Biochemist: The target is a BON domain-containing protein from Roseiarcus fermentans, possibly just one domain of it, and the binder is a 74-residue minibinder.

Target sequence: MTDLGTQVANALHWNLAIPRHRVTAEEKQGLVVLQGVVELDQQKFCAEATARRVPGVVDVRNEIAVRDVNRLVGARREET

Starting binder: MSEEERRELEEIVAEIESFTRNARESVRELREMIRQGESLRVIAVMIRFMLESIEDFLEYVRKELRRILRRRAQ

Computed backbone of the complex, before any changes:
């Protein structure tokens, strides 16, 4: 049987809208903490929605950062 | 086209580009798992995740395009 943490990790890994190897999930007693760095706001929201719909997940804490360091517009700070 | 519309379209294109790159890499990994003899049940679950993500992504992009086009047409 696959534990909940592995189920969440698989759901994230095989979601084609979420960049490979950029998001990790730590699960404890139904609470999932998402961490990592993505380039697009939608990728952060998609990761949370994906984790929340895995059966057994009680809540998700989304600590994913969005950093657009590769956008043409800005060589400036990525604080926004 | 307005500056806001341009920015919105550029974001959609970036999302499609990222989705395409991720899909290619994921299919490559899936083929390797099949080659290594991974079970039918595991492969089917992985494919199911991928299909669900494709449907979600298509719906998202369609909604975003409709929103932009509806605004331009008033």
């Amino acid at each position: 049987m696959t534990d909940l943490g592995t189920q969440v990790a698989n759901a994230l890994h095989w979601n084609l809208a979420i960049p490979r190897h950029r998001v990790t999930a730590e699960e404890k007693q139904g609470l999932v903490v998402l961490q990592g760095v993505v380039e697009l706001d939608q990728q952060k929201f998609c990761a949370e929605a994906t984790a929340r719909r895995v059966p057994g997940v009680v809540d998700v804490r989304n600590e994913i950062a969005v950093r657009d360091v590769n956008r043409l517009v800005g060589a400036r700070r990525e604080e926004t | 086209m307005s500056e806001e519309e341009r920015r919105e379209l550029e974001e959609i294109v970036a999302e499609i580009e990222s989705f395409t790159r991720n899909a290619r890499e994921s299919v490559r990994e899936l083929r390797e798992m099949i080659r290594q003899g991974e079970s039918l049940r595991v492969i089917a679950v992985m494919i199911r995740f991928m299909l669900e993500s494709i449907e979600d992504f298509l719906e998202y992009v369609r909604k975003e395009l409709r929103r932009i086009l509806r605004r331009r047409a008033q």

Where is the site?

Structural biologist: It covers a target helix carrying N10, A11, H13 and W14, the following loop from N15 to R20, and a neighbouring patch from L40 to Q43. Two binder helices lie against it. All the structures and outcomes here are computed, and none has been checked by experiment.

Biochemist: What does E11D do to the binder?

Structural biologist: It is predicted to leave binding about the same. E11, in the first helix, has no stable partner, while the shorter aspartate forms a salt bridge with target R71. An exposed ion pair may gain little over contact with water. The starting binder remains the working design.

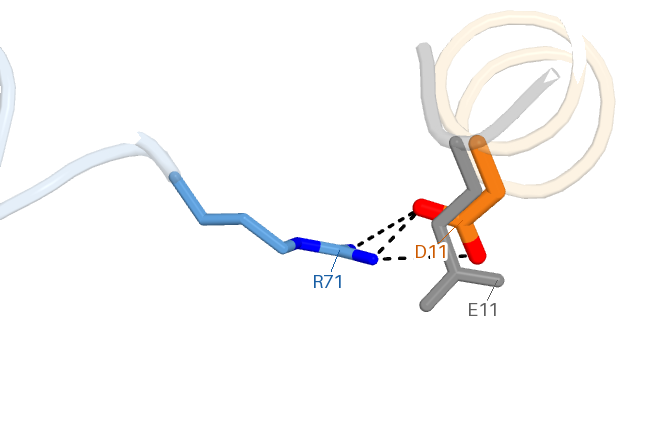
E11D beside target R71, with the old side chain gray, the new one orange and the target's residues blue. Dashes in these pictures mark polar contacts in a single prediction; the description keeps to bonds found in a majority of the models.

Biochemist: And D56A, in the second helix?

Structural biologist: That substitution is predicted to strengthen binding. It removes a salt bridge with target R53, and the alanine makes no lasting contact, but binder A14 now rests against target L40. Perhaps alanine's preference for helices, or a small shift in seating, outweighs the lost ion pair. This becomes the working design.

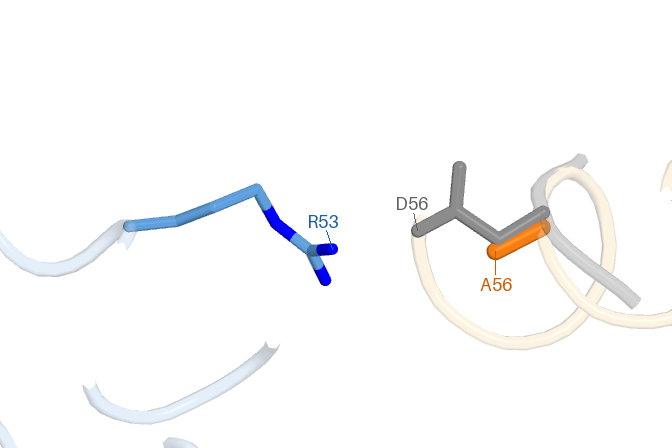
D56A with target R53.

Biochemist: What about R21E, Q36R and V45E together?

Structural biologist: Predicted binding hardly changes, so they are left out. Binder R21 only grazes target E39, and none of the three new side chains holds a target contact. Changing charges away from the binding face seems to matter little here.

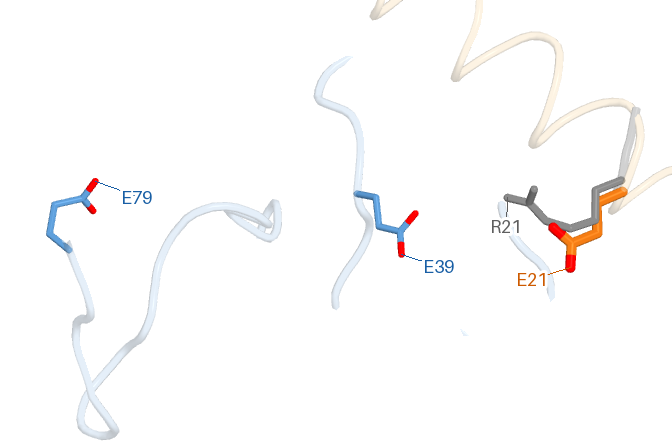
R21E with target E39 and E79.

Biochemist: How does the mutant with E29F, I54L and Y60R fare?

Structural biologist: It is predicted to weaken binding. Phenylalanine at 29 lies against target W14, R20 and H21, but cannot make glutamate's hydrogen bond to H13 or salt bridge to R20. Leucine at 54 loses target L16, while arginine at 60 still reaches target Q42. Binder A14, N22 and S26 also lose contacts, so no single substitution can be blamed.

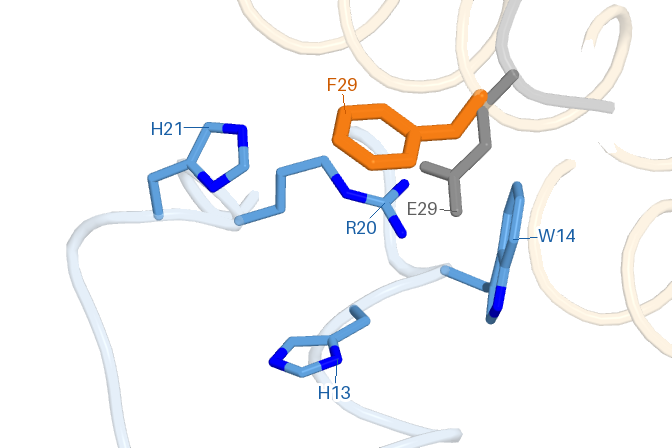
E29F with target H13, W14, R20 and H21.

Biochemist: What happens with S26Y?

Structural biologist: The prediction is that it greatly weakens binding, and no reliable bound arrangement emerges. In the working design, this first-helix serine sits against target W14 and hydrogen-bonds to target R20. A tyrosine ring probably needs more room than that spot offers.

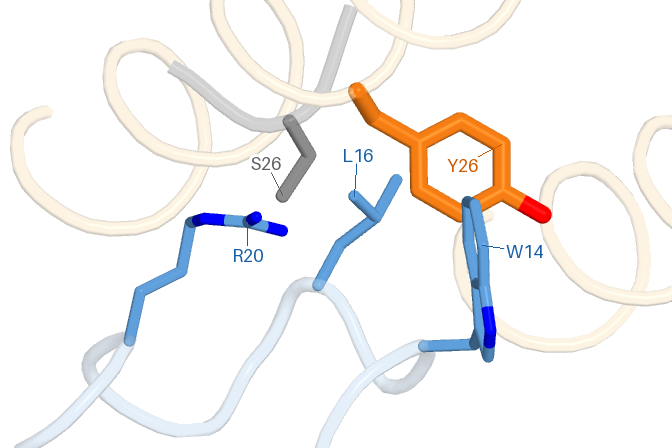
S26Y with target W14, L16 and R20.

Biochemist: And S18Q combined with F49Y and Y60F?

Structural biologist: Together they are predicted to weaken binding. Glutamine at 18 gives up serine's hydrogen bond to target Q43 and merely brushes target P19. Tyrosine at 49 keeps target N10 and A11 but loses W14, and phenylalanine at 60 stays on target Q42. Binder A14 also leaves target L40. Any of these losses could contribute.

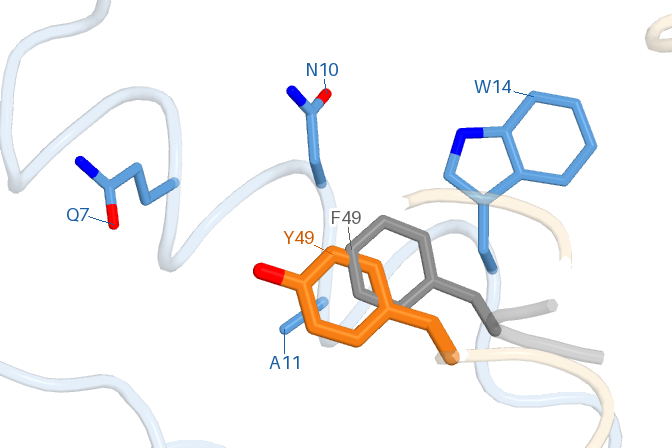
F49Y with target Q7, N10, A11 and W14.

Biochemist: What comes of M33A, F49L and S53T?

Structural biologist: This mutant is predicted to weaken binding sharply, and its placement on the target is uncertain. Binder M33 and F49 normally flank target W14, while S53 touches target N15 and hydrogen-bonds to the L16 backbone. Two smaller side chains may leave the tryptophan less covered, and threonine's extra methyl may crowd the loop, but their effects cannot be separated.

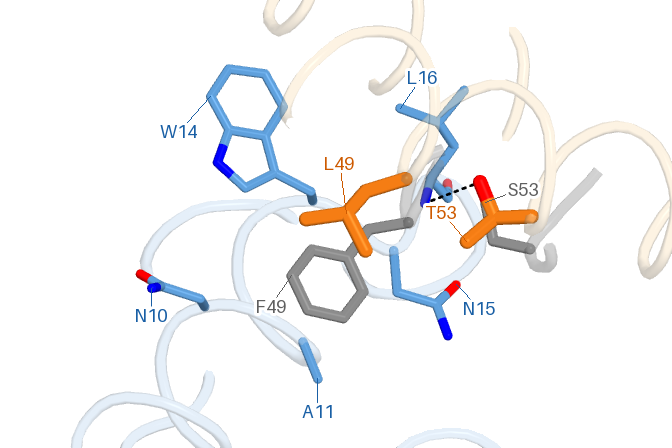
S53T and F49L with target N10, A11, W14, N15 and L16.

Biochemist: How about L30F, in the first helix?

Structural biologist: Expect it to weaken binding. The ring touches target W14, as leucine does, but binder M50 loses W14 and binder A23 loses target L16. The added bulk seems to disturb its neighbours' fit.

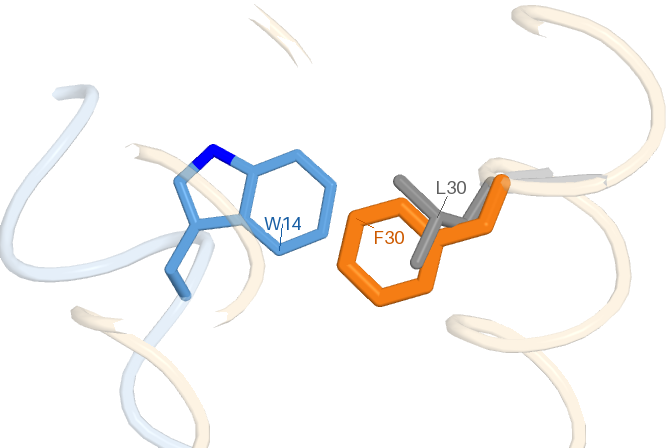
L30F with target W14, the old binder laid onto the new pose.

Biochemist: What does the charge reversal E29K do?

Structural biologist: It is predicted to weaken binding severely, leaving no dependable model of the complex. Lysine replaces the glutamate that links target H13, W14 and R20, and would bring a positive charge near that arginine. Along with the mutant containing E29F, this suggests that the acid matters.

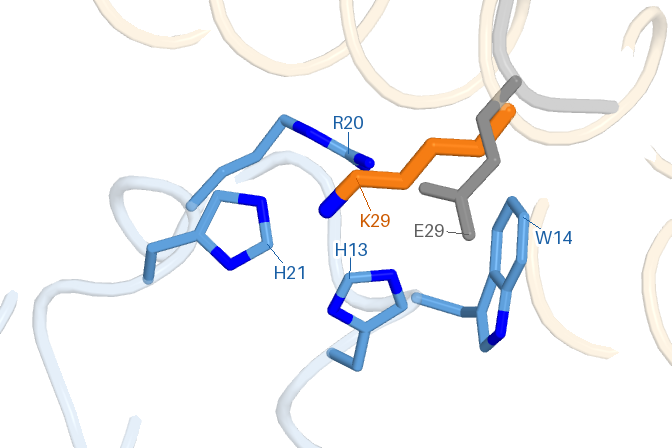
E29K with target H13, W14, R20 and H21, the mutant laid onto the earlier design's pose.

Biochemist: And S18N?

Structural biologist: This substitution is predicted to weaken binding. Asparagine hydrogen-bonds to the backbone of target A17 and meets P19, but serine's bond to target Q43 disappears. Binder A14 and A23 also lose target L40 and L16, respectively. Like glutamine, asparagine may be too large to preserve the original fit.

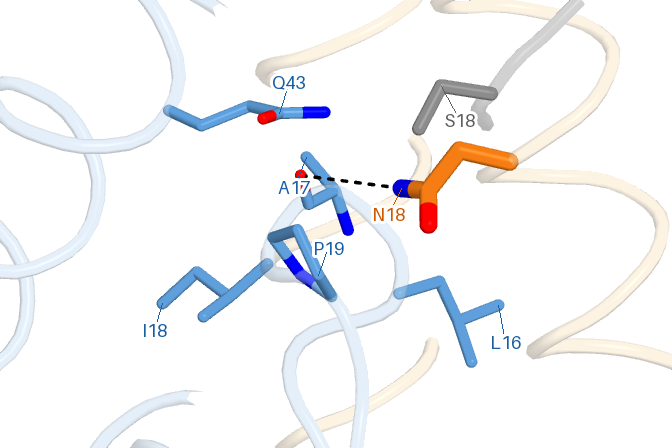
S18N with target L16, A17, I18, P19 and Q43.

Biochemist: What about E11Y?

Structural biologist: Tyrosine there is predicted to strengthen binding. Where glutamate has no regular partner, it lies against target L40 and Q42, and hydrogen-bonds to D41 and to the backbones of D41 and Q42. A ring tipped with a hydroxyl offers both packing and hydrogen bonding, which may explain why it helps where aspartate does not. The working design now carries E11Y and D56A.

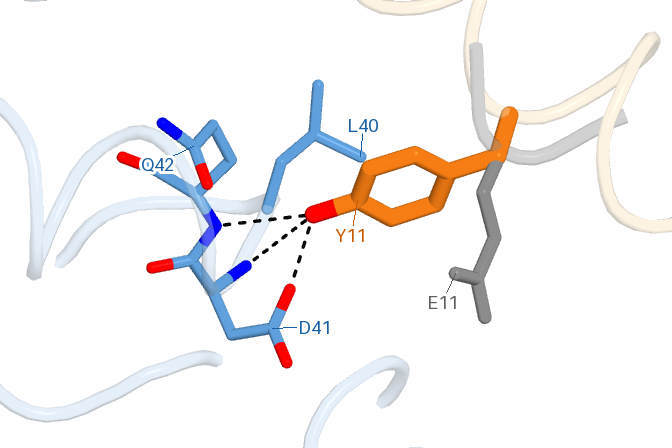
E11Y with target L40, D41 and Q42.

Biochemist: How do E15P, E25I and I54A work out?

Structural biologist: The combination is predicted to weaken binding greatly. Proline at 15 keeps target L40 but loses Q42, isoleucine at 25 stays on target R20, and alanine at 54 scarcely reaches target L16. Binder F57 gains target A17, but Y11 loses both backbone hydrogen bonds and its packing against target Q42. Proline may distort the first helix near Y11, though it is not tested alone.

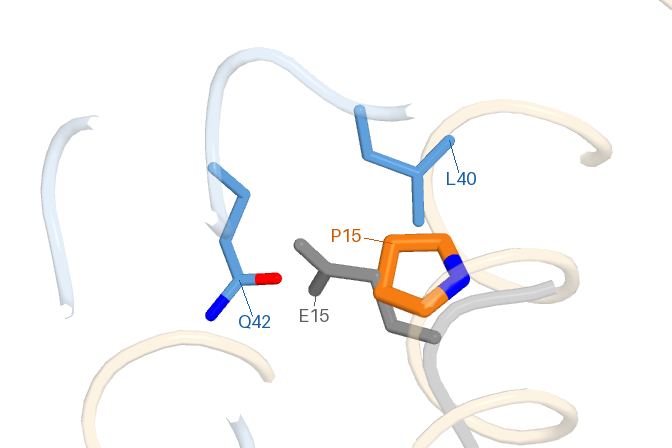
E15P with target L40 and Q42.

Biochemist: And M33N?

Structural biologist: Binding is predicted to stay much as it is, and the working design keeps methionine. Asparagine only skims target W14, where methionine makes a fuller contact, so this first-helix position appears to contribute little.

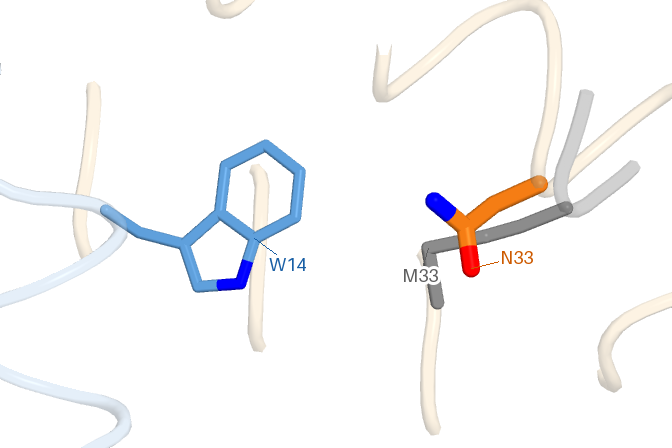
M33N with target W14.

Biochemist: What do E15Q, A23L and E25F do as a group?

Structural biologist: They are predicted to weaken binding. All three first-helix positions keep their target partners: L40 and Q42 for 15, L16 for 23, and R20 for 25. The contacts do not explain the decline.

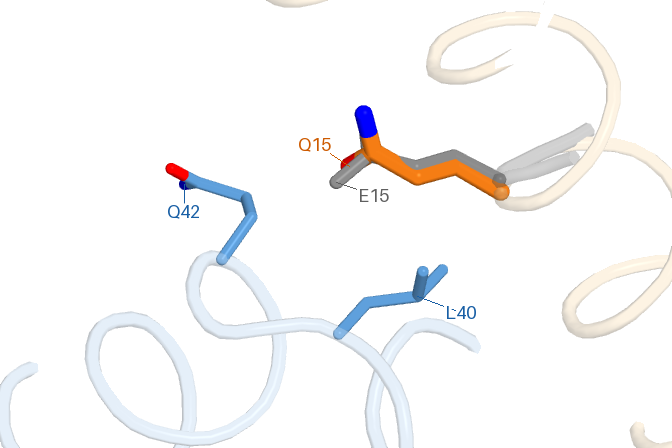
E15Q with target L40 and Q42.

Biochemist: What is the effect of A14W on the binder?

Structural biologist: In the prediction, it weakens binding. Tryptophan keeps alanine's contact with target L40 and adds V69, while binder E29 gains packing against target R20. However, Y11, one helical turn away, loses a hydrogen bond to target D41 and its hold on Q42. The two large rings may compete for the same patch.

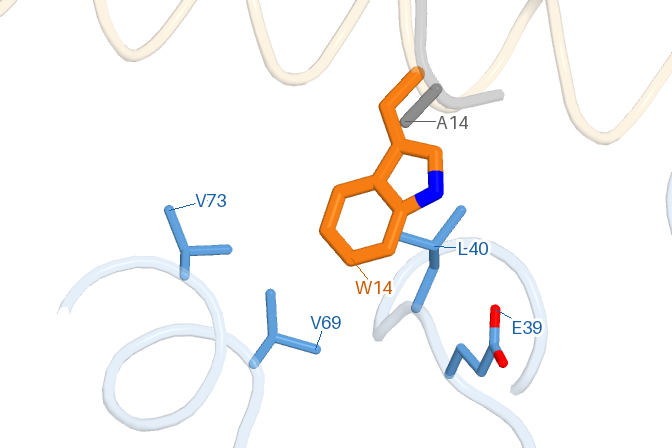
A14W with target E39, L40, V69 and V73.

Biochemist: And E15S with M46F and F49Y?

Structural biologist: These are predicted to strengthen binding, and all three join the working design. Serine at 15 retains only a faint touch on target L40 and Q42. In the second helix, phenylalanine at 46 contacts target N10 as well as W14, and tyrosine at 49 keeps N10, A11 and W14. Broader aromatic packing is a plausible cause, but no substitution is isolated, and F49Y also appears in a mutant that fares worse.

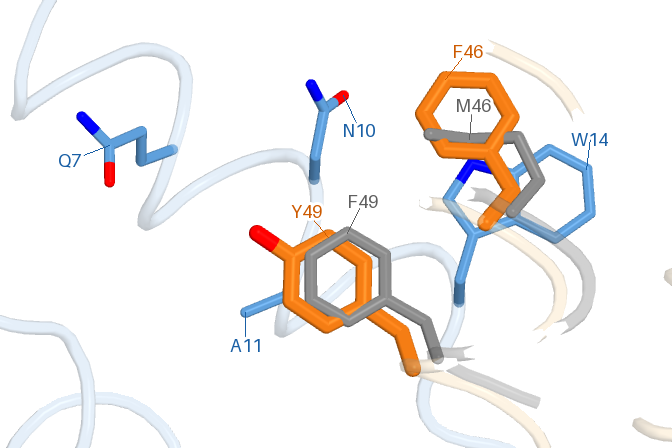
F49Y and M46F with target Q7, N10, A11 and W14.

Biochemist: Which design is best overall?

Structural biologist: The one carrying E11Y, E15S, M46F, F49Y and D56A. It is predicted to bind far more strongly than the starting binder, and its interface is modelled with confidence.

Final binder: MSEEERRELEYIVASIESFTRNARESVRELREMIRQGESLRVIAVFIRYMLESIEAFLEYVRKELRRILRRRAQ

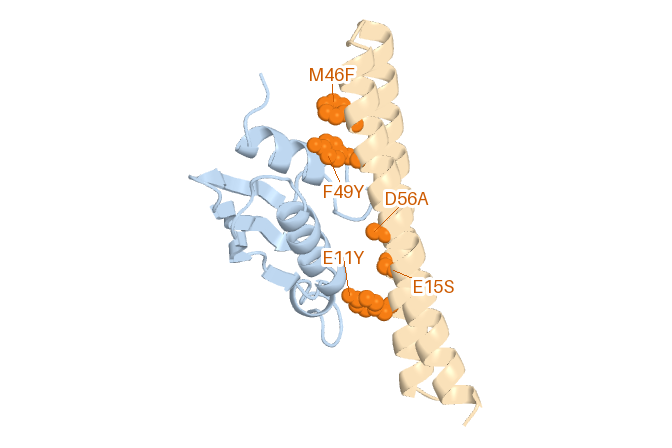
The whole final complex, with the target pale blue, the binder pale orange and the side chains that differ from the start as orange spheres.

Biochemist: So what does this target want from a binder?

Structural biologist: The predictions favor a close, largely hydrophobic fit around target W14 and L16. Binder L30, F46, Y49 and M50 surround the tryptophan, while F19, A23, M50 and I54 cover the leucine. Polar side chains complete the fit: E29 engages target H13 and R20, N22 and S53 hydrogen-bond to the target loop's backbone, and small serines at 18 and 26 bond to target Q43 and R20. Tyrosine at 11 extends the interface over target L40, D41 and Q42, and alanine is preferred to aspartate at 56.

The predictions argue against extra bulk at binder positions 14, 18, 26 and 30, against a positive charge at 29 and, less certainly, against proline at 15. Position 33 tolerates asparagine, and 21, 36 and 45 tolerate changes in charge. A new contact seems to help most when it leaves the neighbouring ones intact.